# Shaping a minibinder for methionyl-tRNA formyltransferase

The target was methionyl-tRNA formyltransferase from Pseudomonas aeruginosa, the enzyme that formylates the methionine on initiator tRNA.

Target sequence, possibly a single domain: MVEAIAGLVAGTLHGEVQDDALATYAHKLNKDEARLDWSRPAVELERQVRAFTPWPVCHTSLADAPLKVLGASLGQGSGAPGTILEASRDGLLVACGEGALRLTRLQVPGGKPLAFADLYNSRREQFATGQVLGQ

The site included a largely helical stretch from L22 to N30, a helix bearing R47, Q48, A51 and F52, and loop residues E33, R40 and T53 to P56. The binder had 69 residues and three helices.

Starting design: HNLYYPSEEELKEIARRILRDGLGIPDPDEEEFESFLSFVKDVFENVDDPRERFAIILRQVYEVKRVLQ

Predicted structure:
């Protein structure tokens, strides 16, 4: 059973790689590719967060601590890339290169993934307007 | 109903084969391996049908690769 299932999955993935995306699949997935670059448009970052959940999971940093980002939606606002524009139970609104991204599910080190409303209730001062992600 | 659920060692072997043969990562570092293994375990734990397990894993891998292009 295990070998048959693994062989089927690996064989199908191998065939797909050899068809269309061969050059892309030749590159090892690198942790930097999952790091959110806040200088990019919010639309692109929203797509990246959605695609990378549940694996490999996007990440950023705040006050030198890593922060996993598992859910986001488009918001409204502008500012220097990575700046927290608003923190509320509705999410953590962050300025991007174009537009703003609202972070809705995050994971702090040693914790489990949580809705931002829960993190906001317990860690309000850690997510203050004007702080900058990705530094 | 409930079909086969692999042992821990069998899940690790599945993850290694997909990484090596499907993703072109024959020698993942510890963090890469454990991250992918955790995803594979979660799929197997929450989905009983072998075809669905396969489809979910394949879809996720392709979604990531699409974004990286």
């Amino acid at each position: 059973m295990v070998e048959a299932i693994a062989g089927l999955v690996a064989g199908t993935l191998h065939g797909e790689v050899q068809d269309d995306a061969l050059a892309t699949y030749a590159h090892k997935l690198n942790k930097d590719e999952a790091r959110l670059d806040w200088s990019r448009p919010a639309v692109e970052l929203e797509r990246q967060v959605r695609a990378f959940t549940p694996w490999p999971v996007c990440h950023t940093s705040l006050a030198d601590a890593p922060l996993k980002v598992l859910g986001a939606s488009l918001g409204q606002g502008s500012g220097a890339p990575g700046t927290i524009l608003e923190a509320s139970r509705d999410g953590l609104l962050v300025a991007c290169g174009e537009g703003a991204l609202r972070l809705t599910r995050l994971q702090v080190p040693g914790g489990k993934p949580l809705a931002f409303a829960d993190l906001y209730n317990s860690r309000r001062e850690q997510f203050a307007t004007g702080q900058v992600l990705g530094q | 109903h409930n079909l086969y659920y692999p042992s821990e060692e069998e899940l690790k072997e599945i993850a290694r084969r997909i990484l090596r043969d499907g993703l072109g990562i024959p020698d993942p570092d510890e963090e890469e391996f454990e991250s992918f293994l955790s995803f594979v375990k979660d799929v197997f734990e929450n989905v009983d049908d072998p075809r669905e397990r396969f489809a979910i894993i394949l879809r996720q891998v392709y979604e990531v690769k699409r974004v990286l292009q």

All structures and binding effects described here were computed, and none was measured. Each variant was built from, and compared with, the best design so far, called the working design. Mutated positions always belong to the binder.

## 1. Positions 36 and 60

Changing F to H at position 36 (helix 2) and Q to M at position 60 (helix 3) sharply decreased predicted affinity. F36 had rested against target W55, while Q60 had hydrogen-bonded to the target backbone at A51, T53 and W55. Methionine's side chain cannot donate such bonds, but the variant could not be placed reliably, and either mutation might have been responsible.

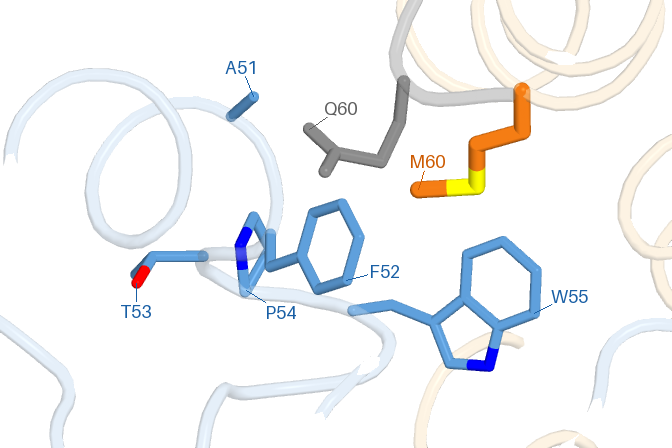
Q to M at position 60, overlaid on the earlier pose near target A51 to W55, with the old side chain gray, the new one orange and target residues blue. Each close-up shows one of several predicted models, with close polar atoms joined by dashes; a bond that most other predictions lack is treated as absent in the text.

## 2. Positions 51 and 67

With R to D at position 51 and V to F at position 67, both in helix 3, predicted binding was much stronger. Position 51 made no lasting target contact either way. F67 kept valine's contacts with target Q48, A51 and F52 and also reached R47, suggesting that the ring filled this surface better, although it was not tested alone. Binder L23 also met target W55. This became the working design.

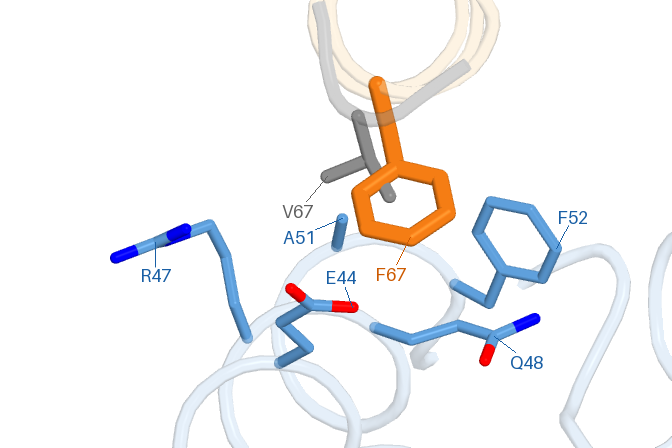
V to F at position 67, with target R47, Q48, A51 and F52.

## 3. Position 32

E to M at position 32, in helix 2, was expected to enhance affinity and was carried forward. Glutamate had hydrogen-bonded to the backbone of target L29, whereas methionine only grazed L29, N30 and W55. An uncharged chain may have suited this partly hydrophobic patch, though contacts elsewhere shifted too.

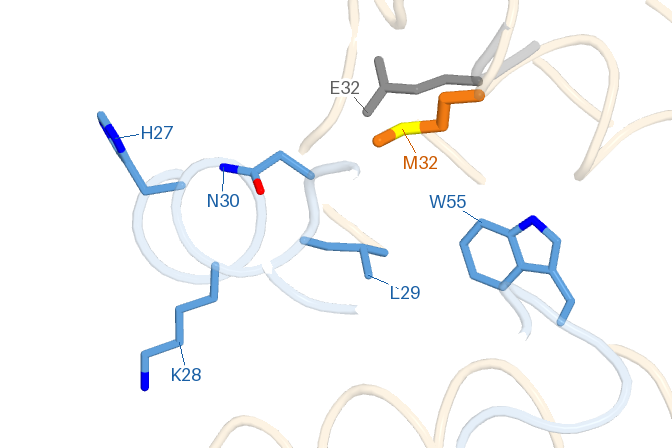
E to M at position 32, with target L29, N30 and W55.

## 4. Position 23

Computed binding held about steady with L to F at position 23, in helix 1. Both side chains lay against target L29 and W55, so the larger one found no new partner. The working design kept leucine.

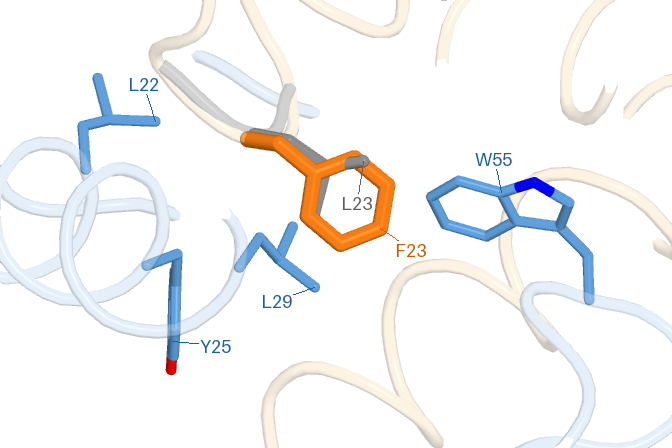
L to F at position 23, with target L29 and W55.

## 5. Position 60

Predicted affinity decreased steeply after Q to H at position 60. Histidine retained the hydrogen bond to the backbone of target W55 but lost those to A51 and T53. Its rigid ring probably could not match the reach and geometry of glutamine's amide.

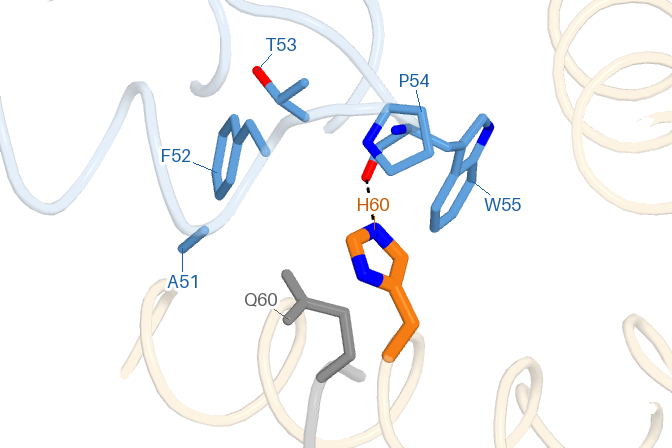
Q to H at position 60, with target A51 to W55.

## 6. Position 58

L to Y at position 58, in helix 3, left predicted affinity essentially unchanged and was not kept. Leucine had touched target T12 and L13, while tyrosine had no consistent partner. Those contacts apparently contributed little.

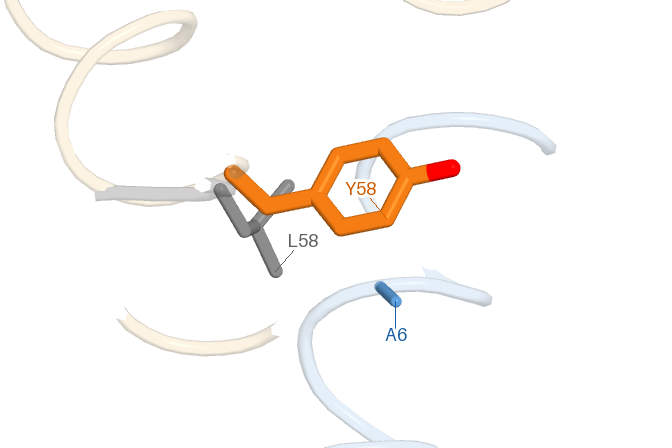
L to Y at position 58, with the old binder overlaid on the new pose near target A6.

## 7. Positions 31, 36, 54 and 62

This variant combined E to R at position 31 and F to Y at position 36 (helix 2) with F to M at position 54 and Y to L at position 62 (helix 3). Computed binding went far down, and no dependable pose emerged. Binder E31 had formed a salt bridge with target K31, which arginine might repel. F36 and F54 had contacted target W55 and V9, respectively, while Y62 had no stable partner. The four effects could not be separated.

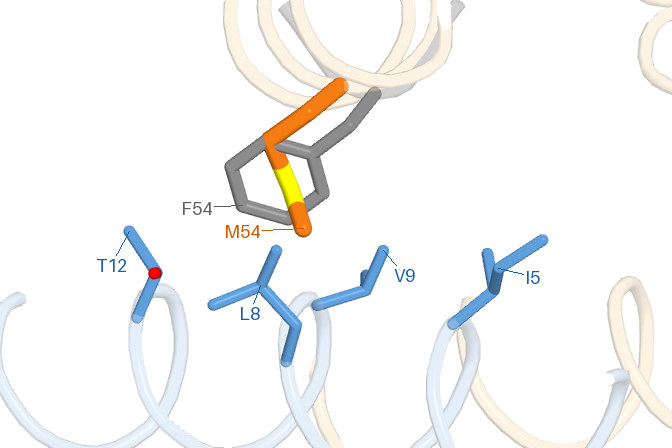
F to M at position 54, overlaid on the earlier pose near target I5, L8, V9 and T12.

## 8. Positions 4, 18, 60 and 65

Together, Y to N at position 4 (a loop), I to M at position 18 (helix 1), Q to M at position 60 and K to E at position 65 (helix 3) made predicted binding much weaker. Y4 had touched target M1, I18 had touched V9, and K65 had lain against V17 and Y25. The pose was again uncertain. Losing the Q60 hydrogen bonds was one plausible cause.

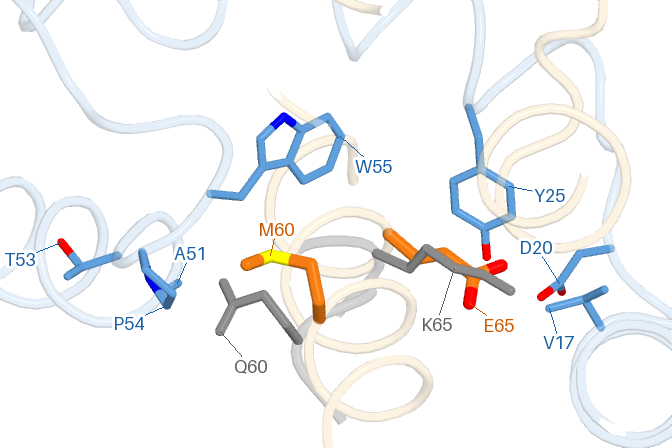
Q to M at position 60 and K to E at position 65, overlaid on the earlier pose near target V17, Y25, A51, T53 and W55.

## 9. Position 68

L to Y at position 68, near the end of helix 3, was expected to reduce affinity greatly. Leucine had nestled against target K28, L29 and E33, with a backbone hydrogen bond to K28. Tyrosine contacted Y25, K28 and F52 instead and lost that bond, suggesting that the ring fitted leucine's niche poorly.

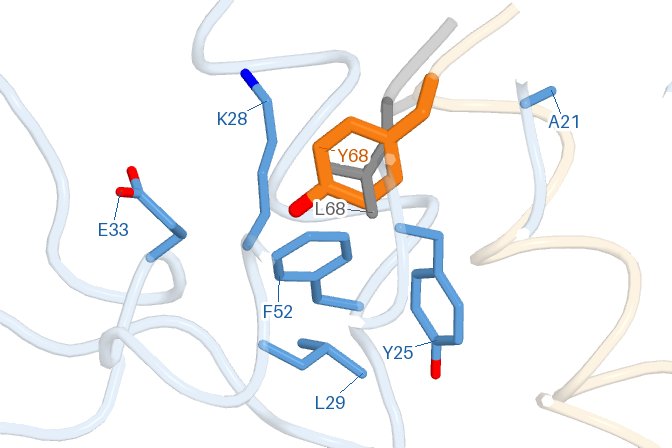
L to Y at position 68, with target Y25, K28, L29, E33 and F52.

## 10. Positions 23 and 60

Pairing L to Y at position 23 with Q to R at position 60 sent computed binding down sharply. Y23 kept target W55 but lost L29. R60 bonded to the backbone at A51 and T53 but missed W55. Like histidine, it made only some of glutamine's bonds, although Y23 may have shared the blame.

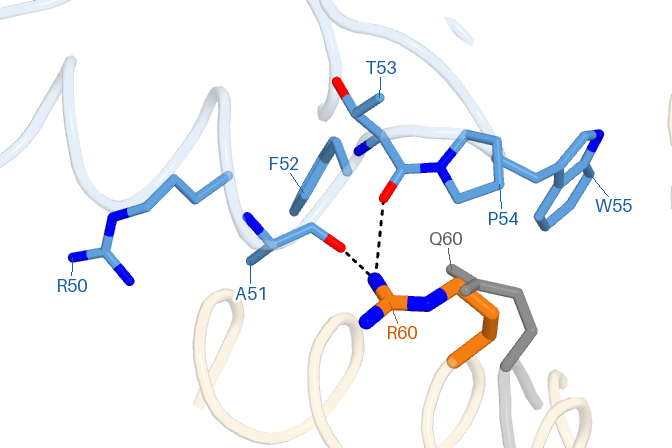
Q to R at position 60, with target R50 to W55.

## 11. Position 22

Predicted affinity increased with G to E at position 22, in helix 1, giving a new working design. Glycine had brushed target L13, and glutamate only skimmed V9, L22 and Y25. These faint contacts did not explain the gain.

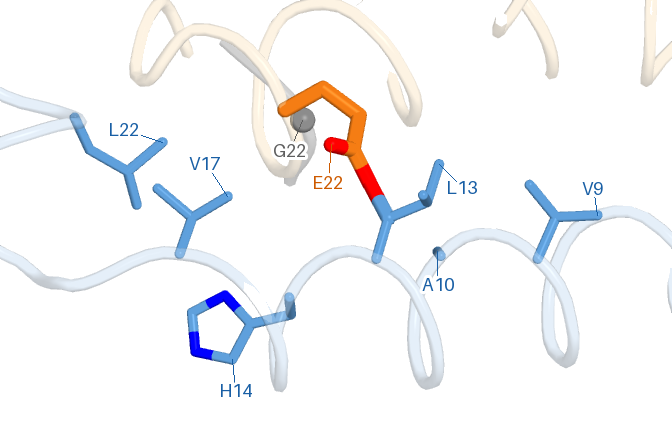
G to E at position 22, with target V9, L13 and L22.

## 12. Positions 23, 45, 49 and 58

L to F at position 23, E to Y at position 45 (helix 2), D to S at position 49 (a loop) and L to Y at position 58 jointly gave stronger predicted binding. All four were retained. F23 added target Y25 to its contacts with L29 and W55, and preserved a backbone hydrogen bond with A26. Position 58 lost target V9, and positions 45 and 49 stayed off the interface. F23 and Y58 had each been neutral alone in an earlier design, so no single mutation could be credited.

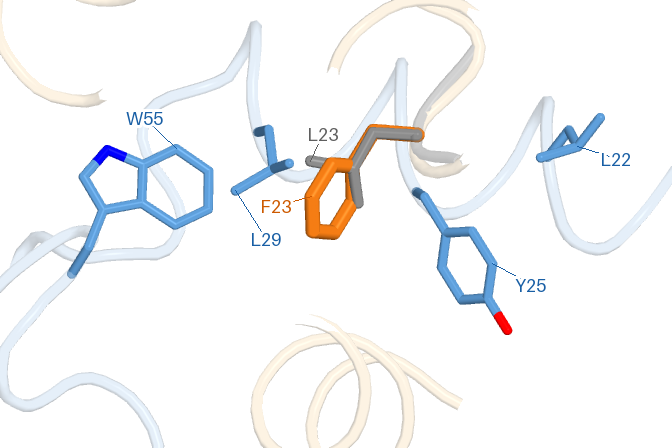
L to F at position 23, with target L22, Y25, L29 and W55.

## 13. Position 67

F to Y at position 67 made little difference to computed binding. The ring still covered target R47, Q48, A51 and F52, and its hydroxyl added a hydrogen bond to R40. That bond may only have repaid the cost of displacing water. Phenylalanine stayed.

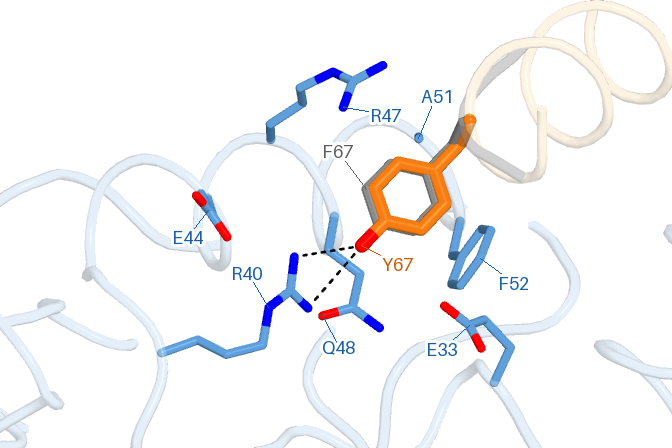
F to Y at position 67, with target R40, R47, Q48, A51 and F52.

## 14. Positions 60 and 68

Predicted binding was far weaker with Q to M at position 60 plus L to H at position 68. No trustworthy pose was found. The variant removed both the amide that bonded to the target backbone and the leucine seated among target Y25, K28, L29, E33 and F52. Either loss might have sufficed.

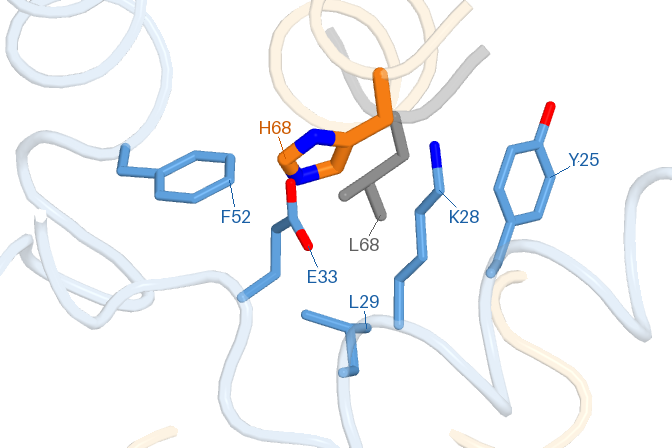
L to H at position 68, overlaid on the earlier pose near target Y25, K28, L29, E33 and F52.

## 15. Position 68

L to V at position 68 caused a large decrease in predicted affinity. Valine reached target Y25 and F52 but lost K28, L29, E33 and the backbone hydrogen bond. Since the larger tyrosine had also fared poorly, this niche seemed to select for shape as well as hydrophobicity.

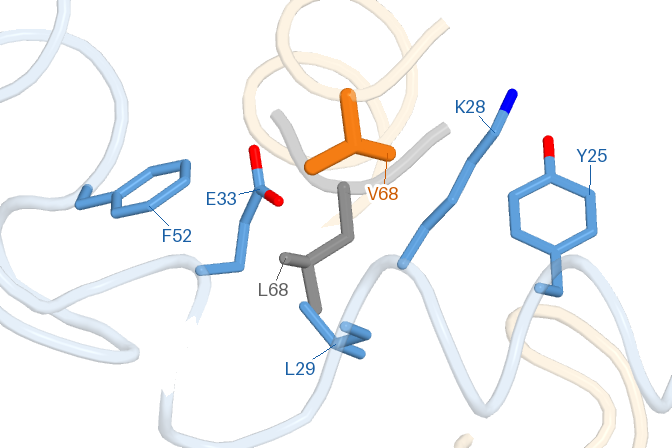
L to V at position 68, with target Y25, K28, L29, E33 and F52.

## 16. Positions 21, 35, 53 and 67

D to E at position 21 (helix 1), S to E at position 35 (helix 2), R to L at position 53 (helix 3) and F to E at position 67 were together expected to reduce affinity substantially. The pose shifted. E35 traded serine's hydrogen bond to target W55 for a salt bridge with target K68, and E67 formed another with R47. Positions 21 and 53 had little or no contact throughout. The new charge pairs apparently could not offset what was lost.

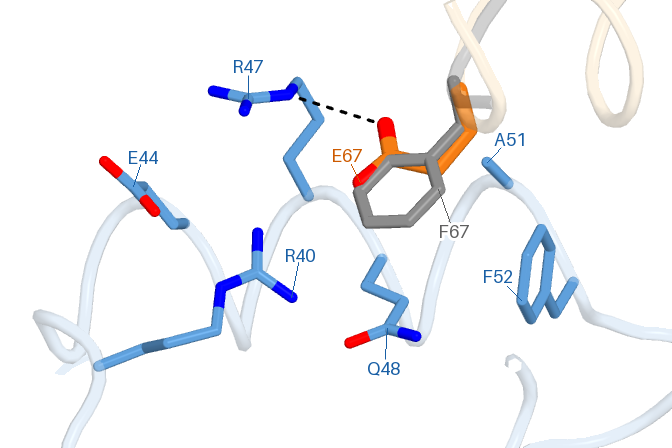
F to E at position 67, with the old binder overlaid on the new pose near target R47, Q48, A51 and F52.

## What the predictions favored

The best design overall was variant 12, with a confidently modelled interface and much stronger predicted binding than the start.

Final design: HNLYYPSEEELKEIARRILRDEFGIPDPDEEMFESFLSFVKDVFYNVDSPDERFAIIYRQVYEVKRFLQ

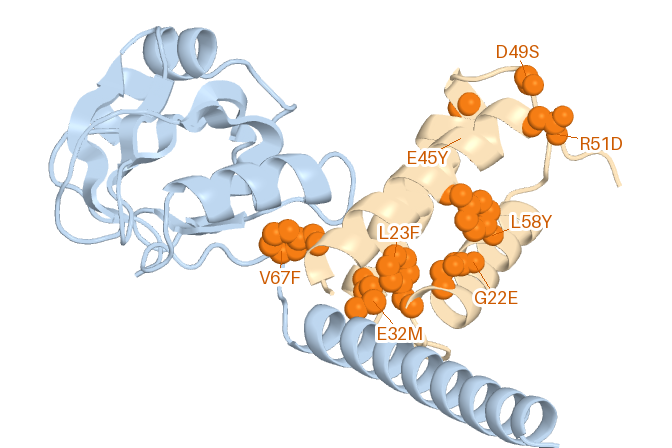
The whole final complex, with the target pale blue, the binder pale orange and side chains that differ from the start as orange spheres.

The predictions favored glutamine at binder position 60, bonding to the target backbone at A51, T53 and W55, and leucine at 68, fitting between the target's Y25 to L29 stretch, E33 and F52. Position 67 did best with phenylalanine or tyrosine across target R47, Q48, A51 and F52.

Target W55 was surrounded by hydrophobic binder residues L19, F23, F36, F39 and V64, with S35 supplying a hydrogen bond, though most were never varied alone. Methionine was preferred to glutamate at 32, and glutamate to glycine at 22, while 58 tolerated leucine or tyrosine.

The predictions argued against replacing Q60 or resizing L68, since every variant that did so fared far worse. They also cautioned against assuming that an extra hydrogen bond or salt bridge would improve on a side chain that already fitted.